A Minibinder for a Phosphopantetheine Binding Protein

The target was a phosphopantetheine binding protein from the Terrabacteria group, possibly a single domain of it, and the binder was a helical miniprotein of 93 residues. All structures and binding effects described here were predicted by computation, and none was measured.

Target sequence: MRDQTVVDVVFEEWRSALGAEHPAEDDDFFAAGGDSQLALQMVSRIERRLDIRFPLEVLFIEGTLGSVLNACEERVSA

Starting design: MSLPEEIRELKRRLREMSDEELLEAIRRILRRVRENPRLDRGEIRELVEILREEEEVEEEEERMLEYIEEHALEDPLNALALILSILRMRRRR

Here is the predicted structure of the unmutated complex.
Amino acid sequence: MRDQTVVDVVFEEWRSALGAEHPAEDDDFFAAGGDSQLALQMVSRIERRLDIRFPLEVLFIEGTLGSVLNACEERVSA
Amino acid sequence: MSLPEEIRELKRRLREMSDEELLEAIRRILRRVRENPRLDRGEIRELVEILREEEEVEEEEERMLEYIEEHALEDPLNALALILSILRMRRRR
């Protein structure tokens, strides 16, 4: 079960960055039309709102909304 | 092949590669470094210098390079991801 605060922030920022109305956890940021600048802007906003440092390599390596959620939850818990 | 040599090679081949090829190369590099983290601040600075060797650094890229030098050296893997993001941005110009 996911942390609802992380879910709310990440889904909101993902939707804002990609224009996706109903994102799914298997959606890949770059396959869905994201580029590096959108990624950096999204990550910056997530970092500010959750007060974390996001591991940007996760977005390139795993790339999915679910992987972003997992990484954020880990960093909030640290 | 050293990471600076790999980055120089990507830079040289940038216009020859499709976006999909470049993204896969980026994934391979980041995955490898994450699994065997030996990257340090000195190496990141060297990579930043490689990116600056070209004649034209866009204003947006310069801001990113400054951010890396000021804030990201403490997390070398994250800094590397930022560096590779700059190459991908250049390819798309």

The starting design met the target mainly through its second and fifth helices. From helix 2, Leu23, Ile26, Arg27 and Leu30 gathered around target Phe60, while Leu30, Arg31 and Arg34 covered target Ile61. Helix 5 lay across the target's Phe30, Ser36, Leu40, Leu56 and Glu57, and helix 4 reached its Gln37 and Leu40. Salt bridges joined binder Arg27 to target Asp28 and binder Arg34 to target Glu62. Substitutions, always in the binder, were each made on the best design so far and judged against it.

1. The first design combined R27A and L82N. Besides its salt bridge, Arg27 had rested on target Phe60 and hydrogen-bonded to its backbone, while Leu82 in helix 5 had touched target Leu40 and Leu56. Predicted affinity was much lower, and the binder could not be placed reliably. Losing the arginine's reach or putting a polar amide against two leucines could each have been responsible.

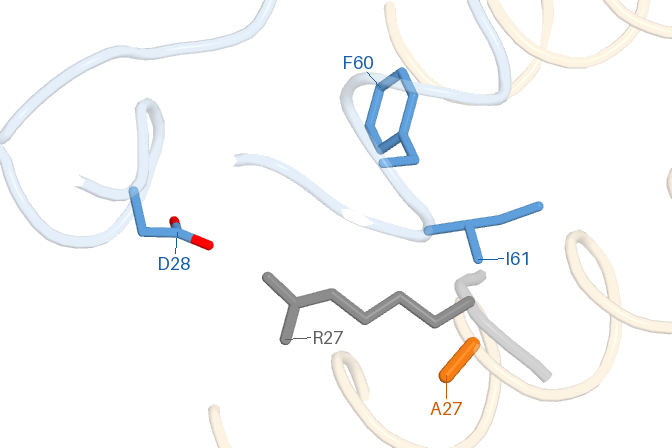
R27A near target Asp28, Phe60 and Ile61, overlaid on the earlier pose, with the old side chain gray, the new one orange and target residues blue. In every panel, a dashed line is a polar contact in that particular model; some don't hold up in repeat predictions, and the text doesn't count them.

2. Y67L and L77N came next. Tyr67 in helix 4 had no stable partner, whereas Leu77 in helix 5 lay against target Glu57. The pair lowered predicted affinity sharply. Leu67 reached target Leu40, but Asn77 made no lasting contact, and binder Arg34 slipped off target Ile61. Lost nonpolar cover for the glutamate's carbon chain was a plausible cause, though the substitutions were not separated.

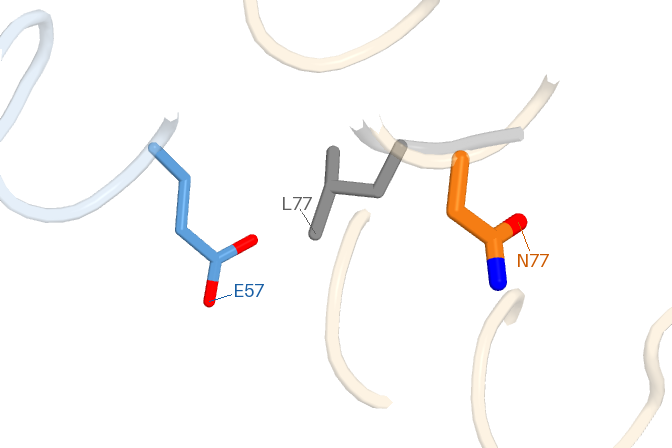
L77N beside target Glu57.

3. R27E and R34S replaced both helix 2 arginines that formed salt bridges, to target Asp28 and Glu62 respectively. Predicted affinity fell steeply, and no dependable binding arrangement emerged. Glutamate may have been repelled by the acidic surroundings, and serine was probably too short to cover target Ile61, but their shares of the loss were unknown.

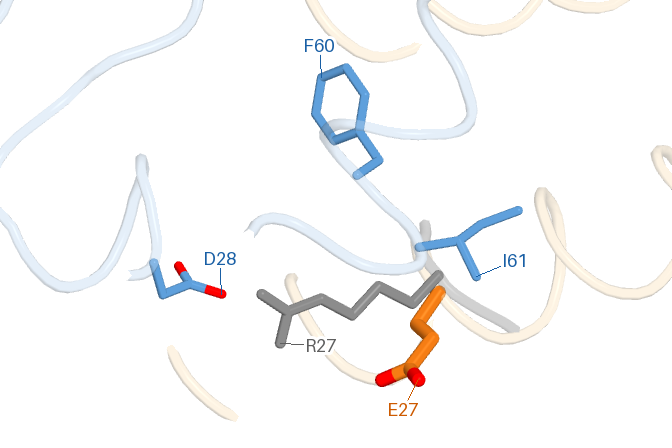
R27E overlaid on the earlier pose, with target Asp28, Phe60 and Ile61.

4. E60K reversed the charge of a helix 4 residue that had hydrogen-bonded to target Gln37. The design had far lower predicted affinity. Lys60 only grazed Gln37, and a new salt bridge from binder Arg92 to target Asp35 did not compensate. Lysine cannot accept a hydrogen bond from an amide as glutamate can, which may have explained part of the loss.

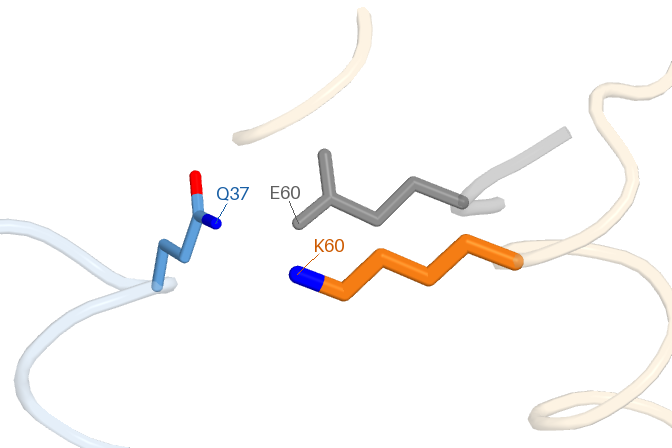
E60K beside target Gln37.

5. L30I exchanged one isomer for another in helix 2, where Leu30 had fitted against target Glu57, Phe60 and Ile61. Predicted affinity was much lower, with the binder's position left uncertain. Isoleucine is similarly hydrophobic but branches nearer the backbone, so the site appeared to demand a particular shape.

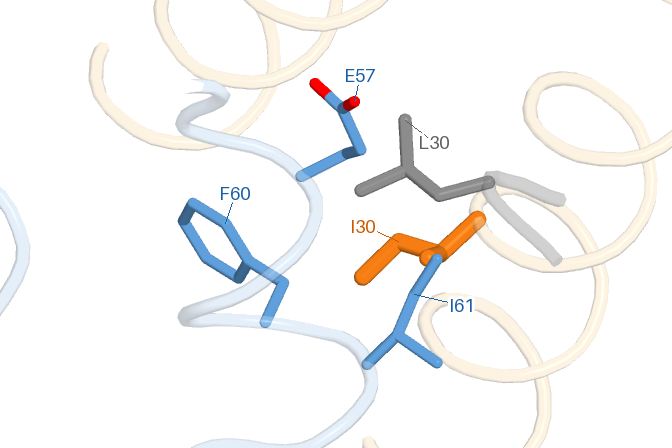
L30I overlaid on the earlier pose, with target Glu57, Phe60 and Ile61.

6. R34K kept the positive charge of Arg34, which had lain on target Ile61 and paired with Glu62. Predicted affinity declined. Lys34 formed no salt bridge and only brushed Ile61. Arginine's longer reach and broad guanidinium group probably let it serve both neighbors at once.

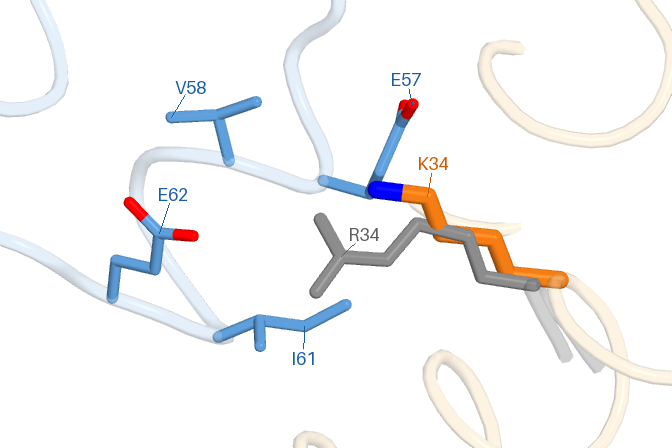
R34K with target Glu57, Val58, Ile61 and Glu62.

7. L39I altered a loop residue with no stable target contact, and S85A altered a helix 5 serine that lightly touched target Ser36, Leu56 and Phe60. Predicted affinity was higher, and both substitutions were carried forward. Ala85 settled against Phe60, while Ile39 stayed out of the interface. Removing a hydroxyl from a largely nonpolar site was the likelier explanation, although a contribution from the loop could not be excluded.

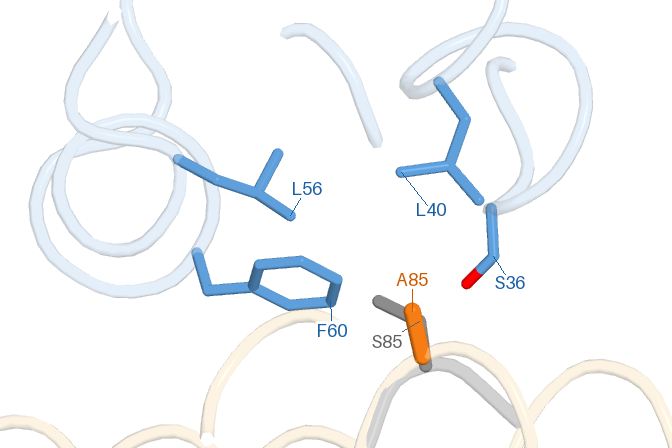
S85A among target Ser36, Leu40, Leu56 and Phe60.

8. A85L enlarged the newly introduced alanine, whose only partner was target Phe60. This raised predicted affinity, giving a new best design so far. Leu85 retained Phe60 and also reached target Ser36 and Leu40, suggesting that it filled space the methyl group had left open.

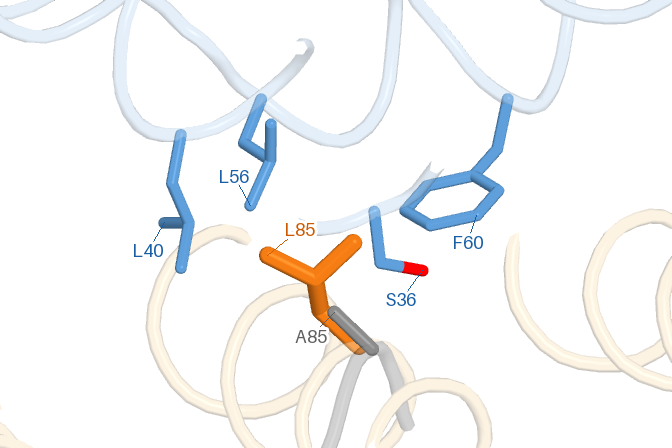
A85L among target Ser36, Leu40, Leu56 and Phe60.

9. I26M changed a helix 2 residue that sat against target Phe60. The result was lower predicted affinity. Met26 touched the same ring, so the contacts did not account for the difference; the greater flexibility of methionine was one possible cost.

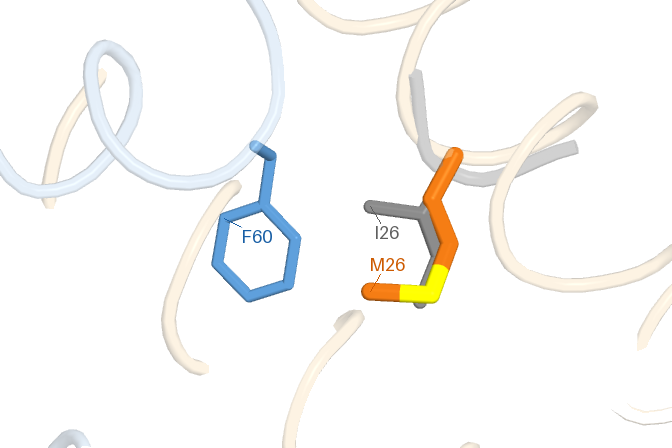
I26M beside target Phe60.

10. R27K was paired with R88H. By this stage Arg27 touched only target Phe60, while Arg88 in helix 5 lay on target Phe30 and hydrogen-bonded to Ser36. Predicted affinity rose, and both substitutions were kept. Lys27 rested on target Ile61, and His88 preserved both of the arginine's interactions while also fitting against Ser36. The compact ring may have suited that spot, but neither substitution could be credited alone.

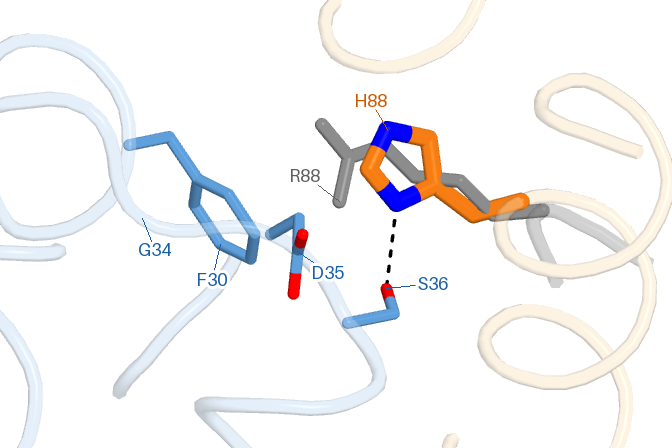
R88H with target Phe30, Gly34, Asp35 and Ser36.

11. L30M put an unbranched side chain in place of the leucine that met target Glu57, Phe60 and Ile61. A large drop in predicted affinity followed. Met30 held on to Glu57 and Ile61 but lost Phe60. As with isoleucine, hydrophobicity seemed insufficient without leucine's forked tip.

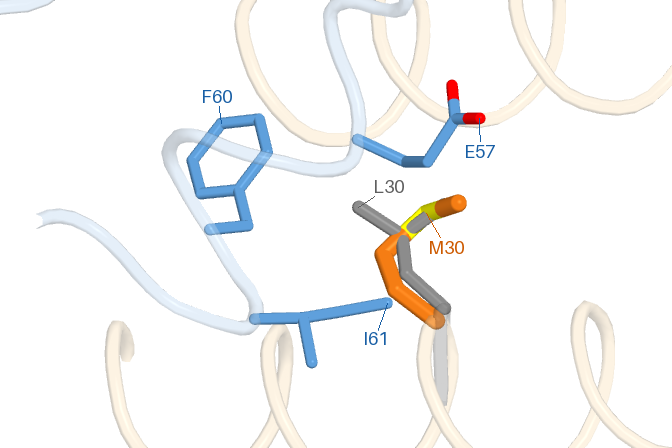
L30M with target Glu57, Phe60 and Ile61.

12. L47I changed a helix 3 residue outside the interface, and L85A shortened the leucine that now touched target Ser36, Leu56 and Phe60. Predicted affinity was essentially unchanged, and neither substitution was adopted. Ile47 remained apart from the target, and Ala85 kept only Phe60. However, binder His88 gained target Asp35, and binder Met89 gained target Gln37 and Leu40. These contacts may have offset the smaller side chain, so leucine's earlier advantage seemed to depend on its surroundings.

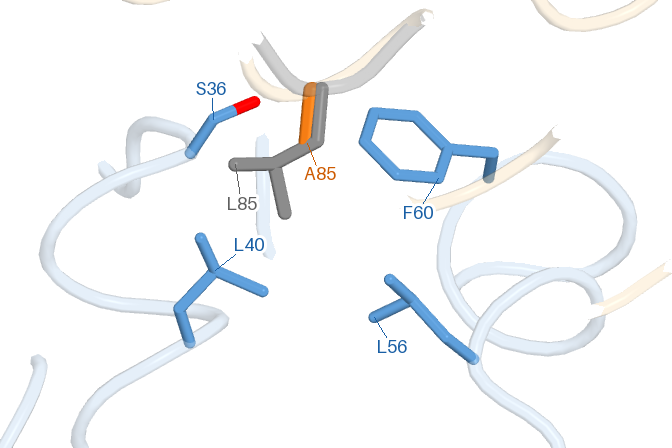
L85A among target Ser36, Leu40, Leu56 and Phe60.

13. Y67D placed an acid in helix 4, where Tyr67 had only skimmed target Arg53. Predicted affinity stayed about level, and the tyrosine was retained. Asp67 formed no salt bridge or other lasting contact. The position appeared peripheral, which pointed toward L77N as the costlier substitution in design 2.

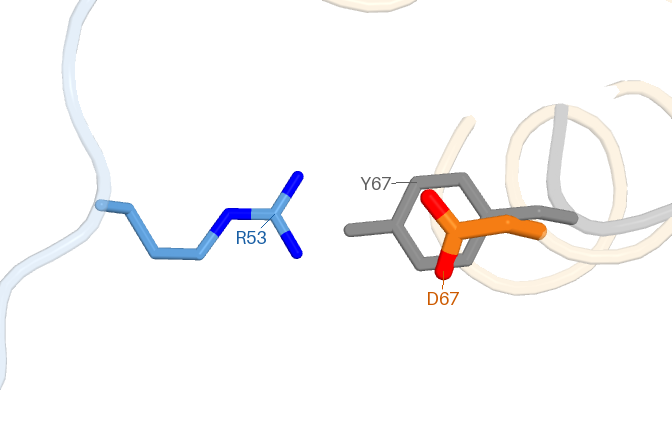
Y67D near target Arg53.

14. R41E reversed a charge in helix 3, at a residue with no regular partner on the target. Predicted affinity hardly moved, and the best design so far stood. Glu41 made no contact either and was presumably too distant for its charge to matter.

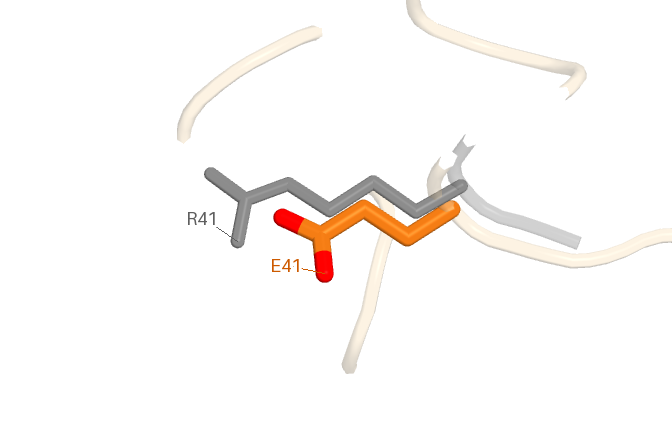
R41E, with no target residue close enough to be drawn.

15. R34T and L77A shortened two side chains: Arg34 had engaged target Ile61 and Glu62, and Leu77 had covered target Glu57. Predicted affinity was far lower. Thr34 merely brushed Glu57 and Ile61, without a salt bridge, and Ala77 scarcely reached Glu57. Binder Lys27 also left Ile61, and binder Asp75 came close to the like charge of Glu57. Lost packing and repulsion probably both contributed, in line with the earlier losses involving these positions.

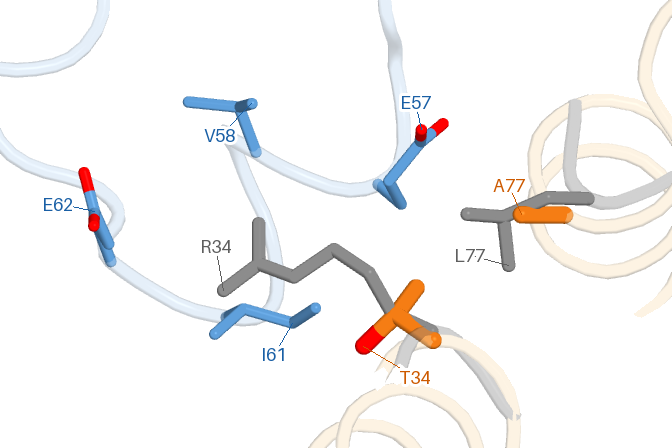
R34T and L77A with target Glu57, Val58, Ile61 and Glu62.

16. L30W and Y67E replaced the leucine set against target Glu57, Phe60 and Ile61 and the tyrosine at the fringe of target Arg53. Predicted affinity dropped greatly, and the complex could not be modelled with confidence. Since position 67 had already tolerated an acid, the bulky tryptophan was the more probable cause.

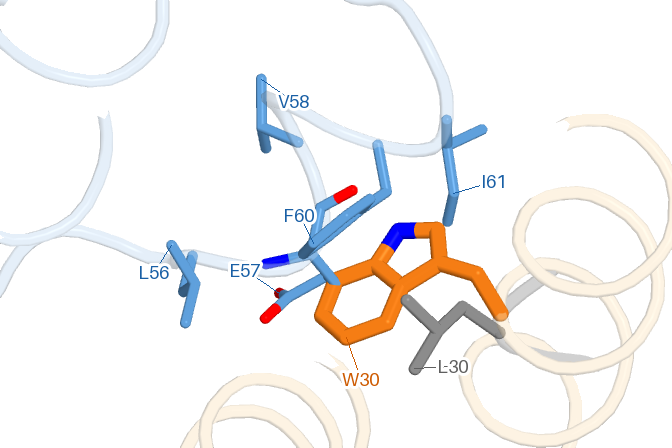
L30W overlaid on the earlier pose, with target Leu56, Glu57, Val58, Phe60 and Ile61.

The best design overall was design 10, which differed from the start by R27K, L39I, S85L and R88H. Its predicted affinity was much higher than that of the starting design, and its interface was modelled with confidence.

Final design: MSLPEEIRELKRRLREMSDEELLEAIKRILRRVRENPRIDRGEIRELVEILREEEEVEEEEERMLEYIEEHALEDPLNALALILLILHMRRRR

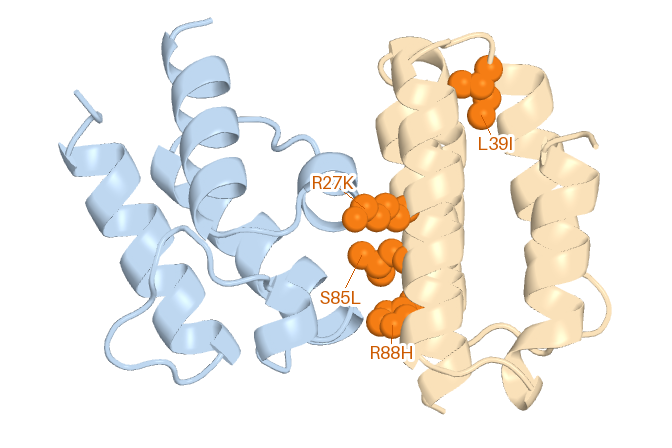
The final complex, with the target pale blue, the binder pale orange and the side chains that differ from the start as orange spheres.

The predictions favored a binder that covered the target's Phe60, Ile61 and Leu56 with closely fitting nonpolar side chains from helices 2 and 5. Binder position 30 called for leucine, and position 26 preferred isoleucine to methionine, with Leu23, Ala81 and Leu82 completing the patch. Position 85 did best with a nonpolar residue, leucine in the final design, although alanine matched it in one combination. Around the rim, the predictions favored Arg34 spanning target Ile61 and Glu62, Leu77 over target Glu57, and the pairing of Lys27 on target Ile61 with His88 on target Phe30 and Ser36. Glutamate was preferred to lysine at binder position 60, even though its hydrogen bond was absent from the final interface.

The changes to avoid were reshaping Leu30, replacing Arg34 even with lysine, and reversing the charge of Glu60. On the weaker evidence of paired substitutions, so were alanine or glutamate at position 27 and small or polar replacements for Leu77 and Leu82. Acids at binder positions 41 and 67, away from the center of the interface, made little difference to predicted affinity.